Redesigning a nanobody against a DUF4258 protein

A tryptophan, the only one at the binding site, followed two isoleucines and a leucine in a strand near the C-terminus of the target, a DUF4258 domain-containing protein from Chloroflexota. Other strands and loops added a mix of nonpolar, polar and charged residues.

Target sequence: MSADLFSTTDPLGRTVRLTERCYHDHIVVEHPDLDDPEEIERSVRLAEQIAQDTIDPQRTVYYRTYQRRPQRWLVKVVVDEQGEVVTAYRVKRMKQEEIILWQQ

Starting nanobody: EVQLVESGGGLVQAGGSLRLSCAASGSTFSVLLMRWYRQAPGKQRELVASISSIGSIKYVDSVKGRFTISRDNAENTLYLQMNSLKPEDTAVYYCWDQRLGFSFKYYWGQGTQVTVSS

Predicted starting complex, target first:
């Protein structure tokens, strides 16, 4: 089993984990602009919105503002039904089809 | 430990209405998210509607304007009001429920048959 880079608690009291394997082999490779596991951890722990996909997988999504200028960006963290981070990346907006579970 | 029981299904003519209910028991944890799914013969189970604990609601496009999801937090009961029913709405309808309980666990109901005749 890969070691955890972090284990943290979301605003709903649920444990979310990011493994070294997921971070190094997936997130950094596919999204090199998001190379800070502390920002991923913060985006779960201090999420501004928690949502879930309404069409397909039972995945939880966390959103937090990363940067306001020159353009507003959010960090999006996707977590599976076991509480493990699957991926993380920057987006400009939350998806319309996601259902909001919690917001700040 | 959570048990979900659907009711209110049946046979109805096209253009008619039905109201489905889903009663939850077996847990003291608050509901976080509830959904209705449906599965027609030979097809994959598909999402119909969702309602969150904060009142956020989403529908699949094929039922928008015809179906209304609602819930009663005090009674732990989920509803689906189905109006203007069409033969393509024929399916087994399933309740789905996720609780606020320190995990991402969710539960399925047993299903209730809805049949819409031409």
């Amino acid at each position: 089993m890969s070691a955890d880079l972090f284990s943290t608690t979301d605003p709903l009291g649920r444990t979310v984990r990011l493994t070294e394997r997921c971070y190094h082999d997936h997130i950094v490779v596919e999204h090199p602009d998001l190379d800070d596991p502390e920002e991923i951890e913060r985006s779960v722990r201090l999420a501004e919105q928690i949502a879930q996909d309404t069409i397909d997988p039972q995945r939880t999504v966390y959103y937090r503002t990363y940067q306001r200028r020159p353009q507003r960006w959010l960090v999006k963290v996707v977590v599976d039904e076991q509480g493990e981070v699957v991926t993380a990346y920057r987006v400009k907006r939350m998806k319309q089809e996601e259902i909001i579970l919690w917001q700040q | 430990e959570v048990q979900l029981v659907e009711s209110g299904g049946g046979l109805v003519q096209a253009g008619g209405s039905l109201r489905l209910s889903c009663a939850a028991s077996g847990s003291t944890f608050s509901v976080l998210l509830m959904r209705w799914y449906r599965q027609a013969p030979g097809k994959q189970r598909e999402l119909v509607a969702s309602i969150s604990s904060i009142g956020s609601i989403k529908y699949v496009d094929s039922v928008k304007g015809r179906f209304t999801i609602s819930r009663d937090n005090a009674e732990n009961t989920l509803y689906l009001q189905m109006n203007s029913l069409k033969p393509e709405d024929t399916a087994v309808y399933y309740c789905w429920d996720q609780r606020l309980g320190f995990s991402f666990k969710y539960y399925w109901g047993q299903g209730t048959q809805v049949t819409v005749s031409s």

Numbering runs sequentially along each chain, without an antibody scheme. At the start, the nanobody's CDR1 loop met target L12, Q52, D53, I99 and L101, while CDR2 lay mainly along the target strand from I99 to L101. CDR3 reached a surface that included target R14, V79 and E81.

All structures and binding effects described here were computed, and none was checked by experiment. A script chose the changes, and each variant was built on the running best and compared with it.

1. F104M, in CDR3, was predicted to weaken binding greatly. The phenylalanine had rested against target R14, T60, V79, E81 and G83, whereas the methionine variant could not be placed reliably on the target. Methionine is also hydrophobic, so the loss suggests that this patch favored a broad, rigid ring over a flexible chain. The starting design remained the running best.

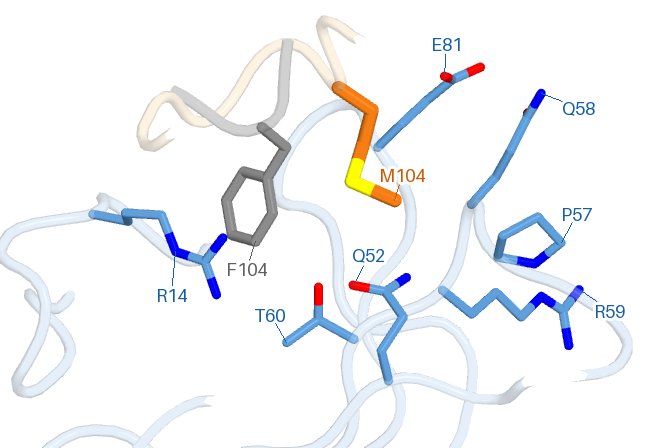
F104M is shown with the old side chain in gray, the new one in orange and target residues, including R14, T60 and E81, in blue. The close-ups each come from a single predicted structure, whose polar contacts are dashed; only those that persist from model to model count as bonds in the text.

2. S53G, in CDR2, gave a better predicted binder and became the running best. The serine had only grazed target L101, and glycine made no lasting contact. Glycine may have let the loop adopt a more comfortable backbone shape, but the contacts alone did not explain the gain.

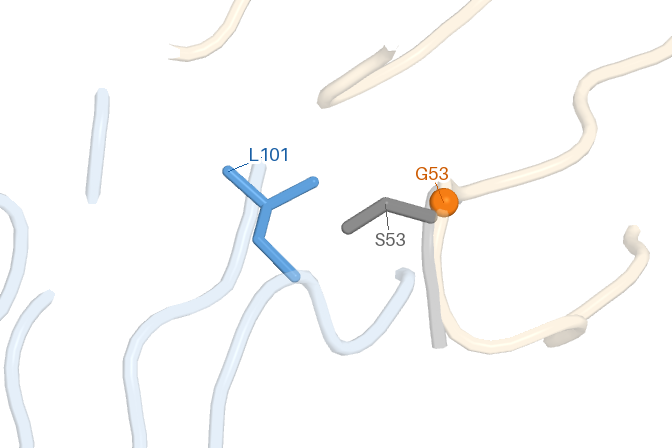
S53G is shown beside target L101.

3. R35S, in CDR1, underperformed by a wide margin in silico and was dropped. The arginine had hydrogen-bonded to the backbone of target D53 and leaned on target P57. With serine, no dependable binding arrangement emerged. In this version of the nanobody, arginine's long reach may have helped to position the target.

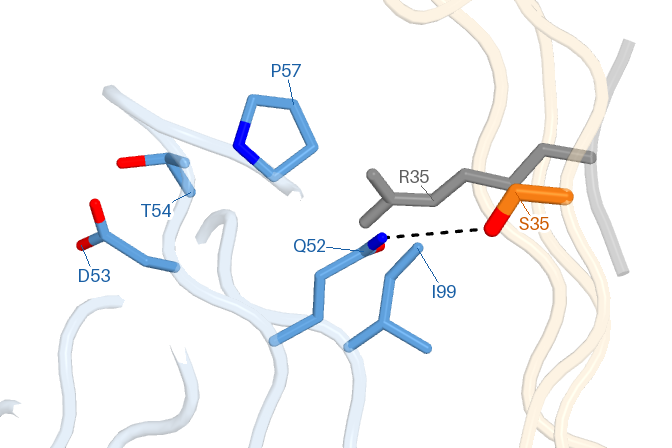
R35S is shown with target Q52, D53, T54, P57 and I99.

4. L100Q, in CDR3, left predicted binding about the same and was not kept. The leucine's contact with target L12 disappeared, and glutamine found no regular partner. Binder R35 and Y37 also lost target P57, and binder I54 lost target L101. These contacts appeared dispensable in this setting.

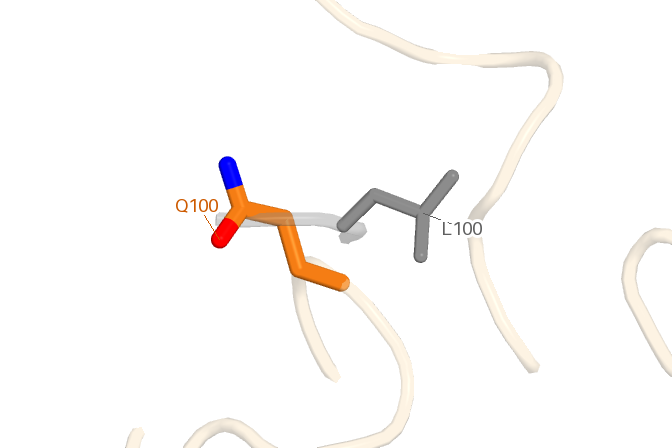
L100Q is shown with the old binder laid onto the new pose and no target residue close enough to draw.

5. I51F in CDR2, with L100Q and F102P in CDR3, was expected to reduce affinity sharply. The nanobody sat differently on the target. Binder position 51 lost a faint contact with target I99, position 100 lost target L12, and position 102 traded contact with target G13 for a light touch on target R14. No single change could be blamed, and the set was discarded.

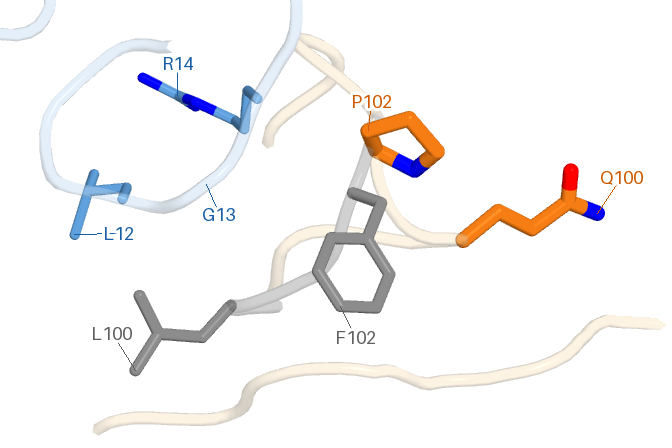
F102P and L100Q are shown near target L12, G13 and R14.

6. K58N, in CDR2, made a poorer predicted binder. The lysine had hydrogen-bonded to the backbone of target Q96 while lying against target I99. Asparagine bonded to the backbone of target E97 instead and lost the I99 contact. Lysine, which stayed, probably suited the spot because it offers a long nonpolar stem as well as a polar tip.

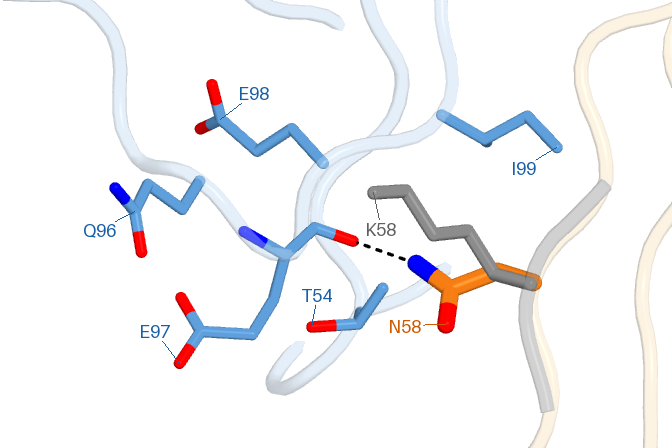
K58N is shown with target T54 and Q96 through I99.

7. F29S in CDR1, combined with I51F and F102P, outperformed the running best in silico, and all three changes were carried forward. Binder position 29 had no stable contact before or after, and position 51 still only brushed target I99. Proline replaced the firmer contact with target G13 by glancing ones with G13, R14 and T15. Elsewhere, binder K58 gained target E98 and binder R35 lost target P57. Proline may have stiffened CDR3, but no change was isolated. Variant 5 had also carried I51F and F102P, so the opposite outcomes came from adding F29S, retaining L100, or both.

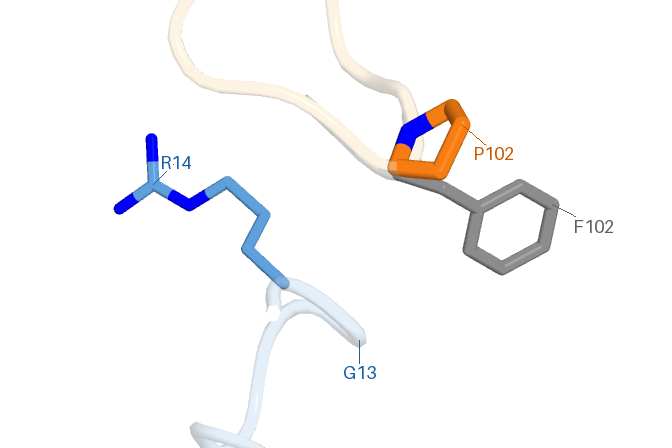
F102P is shown beside target G13 and R14.

8. L32Y and R35Q in CDR1, with Y106W in CDR3, were expected to hurt severely and were rejected. Binder L32 had nestled against target L12 and L101, and binder R35 had met target Q52 and the D53 backbone. Binder Y106 had lain against target Q58 and E81, hydrogen-bonding to the latter. The variant yielded no trustworthy complex, so crowding by the larger side chains was only a possible cause.

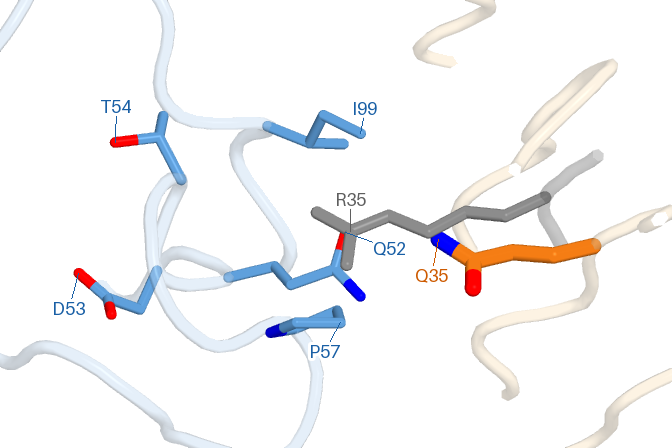
R35Q is shown with target Q52, D53, T54, P57 and I99.

9. F51Y in CDR2, with L100K and F104W in CDR3, produced a far poorer predicted binder and was set aside. Its placement on the target was uncertain. Previously, binder F51 had skimmed target I99, binder L100 had met target L12, and binder F104 had sat among target R14, V16, T60, V79, E81 and G83. Tryptophan may have been too large there, although the added charge or hydroxyl could also have mattered.

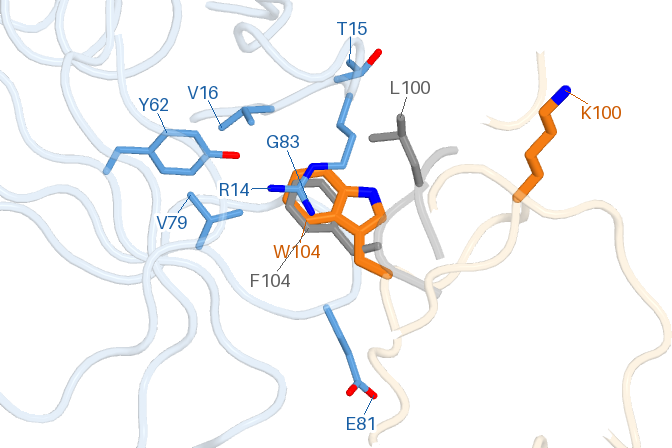
F104W and L100K are shown with target residues including R14, V16, V79 and E81.

10. S52T, in CDR2, was predicted to weaken binding, so serine stayed. Both residues contacted target I99, but threonine lacked the hydrogen bond to the backbone of target I100. Binder L33 also lost target I99, and binder I54 lost target L101. The extra methyl group plausibly disturbed the close fit of several residues along this strand.

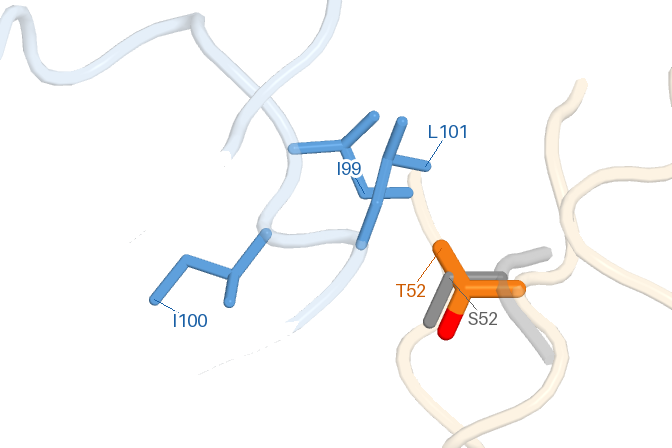
S52T is shown alongside target I99, I100 and L101.

11. K58N, joined by G101F and Y106M in CDR3, underperformed in silico and was not retained. Of lysine's contacts with target Q96 through I99, asparagine kept only a trace at I99. Binder F101 lacked glycine's light contacts with target L12 and R14, while binder M106 held target Q58 but lost E81 and its hydrogen bond. Binder S52 and S56 also lost contacts along the target strand. A new hydrogen bond from binder Q98 to target Q52, and contacts from binder L100 and S103 to target R14, apparently did not compensate. K58N had been unfavorable alone and likely contributed.

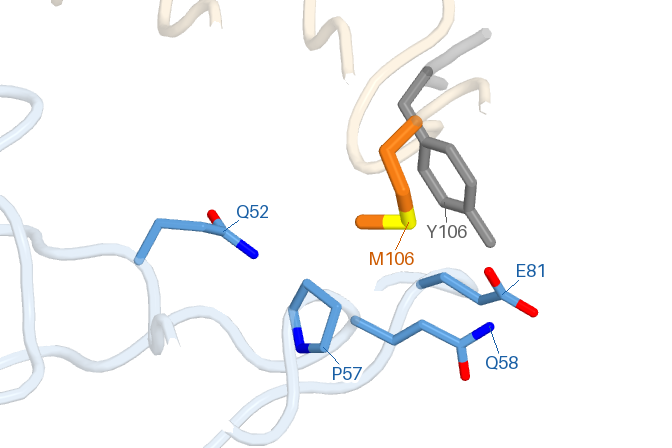
Y106M is shown with target Q52, P57, Q58 and E81.

12. G101D, in CDR3, was expected to reduce affinity, and glycine was kept. Aspartate preserved a marginal contact with target R14 but not with L12. Binder R35 gained contact with target P57, including a backbone hydrogen bond, while binder K58 lost target E98. No salt bridge to the nearby target arginine appeared, and the loop may have preferred glycine's flexibility.

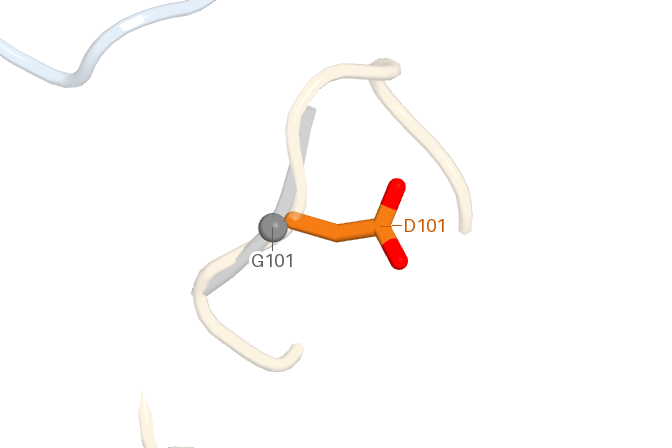
G101D is shown with no target residue near enough to draw.

13. W96F, at the base of CDR3, gave a poorer predicted binder and was dropped. Tryptophan had just reached target Q52, and the smaller ring made no consistent contact. So small a loss hardly explained the result; tryptophan may also have supported the nanobody's own structure.

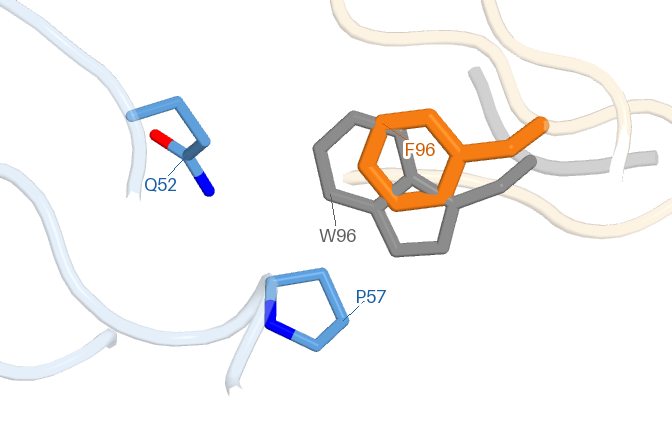
W96F is shown near target Q52 and P57.

14. S103R, in CDR3, was predicted to weaken binding drastically and was rejected. Serine had lightly touched target R14, and the arginine variant settled into no credible complex. A bulky positive side chain beside a target arginine could have caused repulsion, crowding or both.

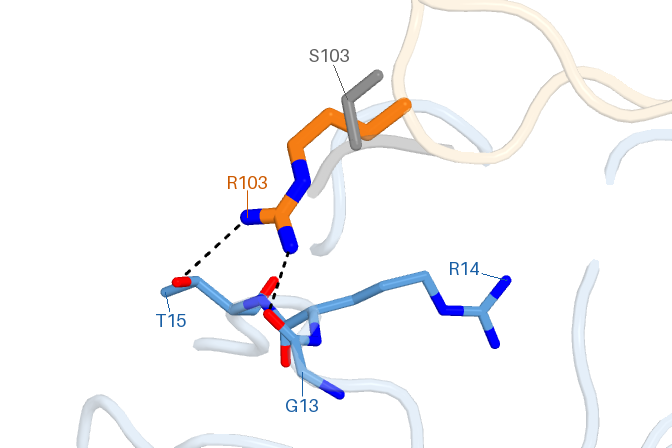
S103R is shown with target G13, R14 and T15.

15. L33A, in CDR1, was expected to hurt, so leucine remained. It had bridged target Q52, I99 and L101, whereas alanine scarcely reached L101. Binder R35 moved its hydrogen bond from target D53 to Q52, and binder Y37 gained one to the backbone of target T54. Binder S52 lost target I99, and binder K58 lost target E98. Shortening the side chain probably left a gap against the hydrophobic strand.

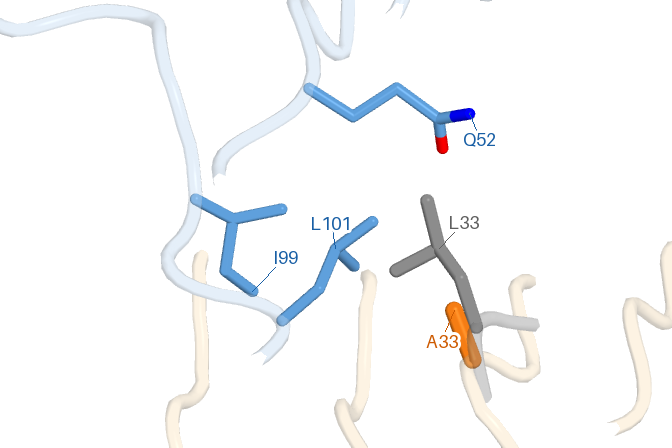
L33A is shown with target Q52, I99 and L101.

16. R35S, tried again in CDR1, was expected to enhance affinity and became the running best. Arginine's contacts with target Q52 and the D53 backbone vanished, and serine made no steady replacement. However, binder Y37 hydrogen-bonded to the backbone of target T54, binder W96 settled against target Q52, and binder W108 met target P57. Binder S52 lost target I99 and its bond to I100, and binder K58 lost target E98. Removing arginine may have let the aromatic residues approach the target. This variant differed from variant 3 only by F29S, I51F and F102P, so the benefit depended on one or more of them.

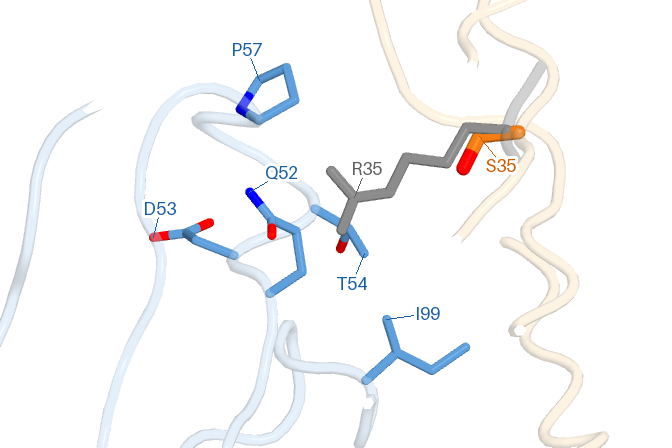
R35S is shown among target Q52, D53, T54, P57 and I99.

17. L32I in CDR1, with F104Q and Y106F in CDR3, underperformed heavily in silico and was discarded. Binder I32 kept target L12 and L101, and binder F106 kept target Q58 and E81 while adding P57. Binder Q104 retained target R14 and E81 and hydrogen-bonded to Y62, but lost V16, T60, V79 and G83. Losing the ring at position 104 was the likeliest cause, consistent with variant 1, although F104Q was not tested alone.

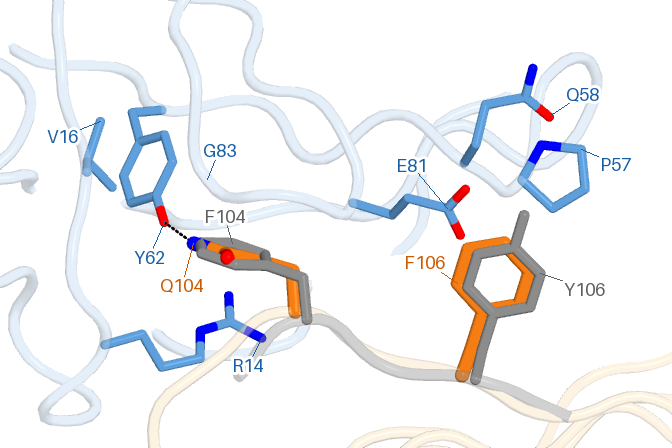
F104Q and Y106F are shown with target residues including R14, Q58, Y62 and E81.

Variant 16 was the overall best, carrying F29S, R35S, I51F, S53G and F102P. It was a far better predicted binder than the starting design, and its interface was modeled with confidence.

Final sequence: EVQLVESGGGLVQAGGSLRLSCAASGSTSSVLLMSWYRQAPGKQRELVASFSGIGSIKYVDSVKGRFTISRDNAENTLYLQMNSLKPEDTAVYYCWDQRLGPSFKYYWGQGTQVTVSS

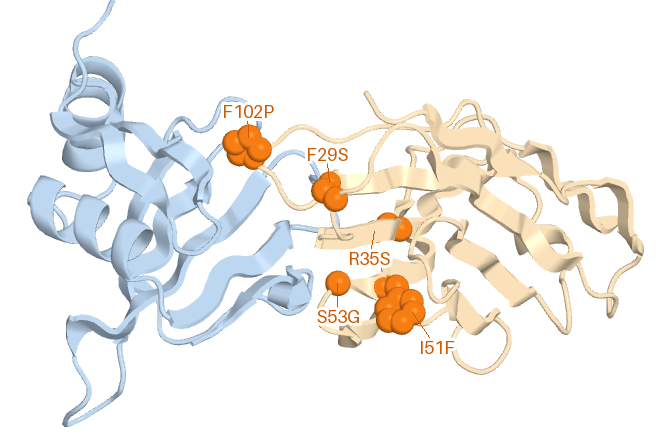
The whole final complex is shown with the target in pale blue, the binder in pale orange and the side chains that differ from the start as orange spheres.

Against this target, the predictions favored phenylalanine at binder position 104, seated among target R14, V16, T60, V79, E81 and G83. Every variant that replaced it fared far worse, though only methionine was tested alone. Beside it, binder Y106 covered target Q58 and E81, but its individual contribution was never isolated.

Along the target strand from I99 to L101, the favored design used aliphatic side chains at binder L32, L33 and I54, with direct support for leucine over alanine at 33. The models also preferred a small, unbranched serine at binder position 52 and a long lysine at 58 that reached the backbone of target Q96. Around target Q52, T54 and P57, they favored the binder's aromatic Y37, W96 and W108 with a small serine at 35. That serine helped only in the design already carrying S29, F51 and P102.

None of the five retained changes made a firm target contact itself, so they probably worked by shaping how other residues met the target. The predictions also favored glycine at binder positions 53 and 101. They argued against shrinking binder L33, K58 or W96, adding a branch at 52, or placing arginine at 103 beside target R14.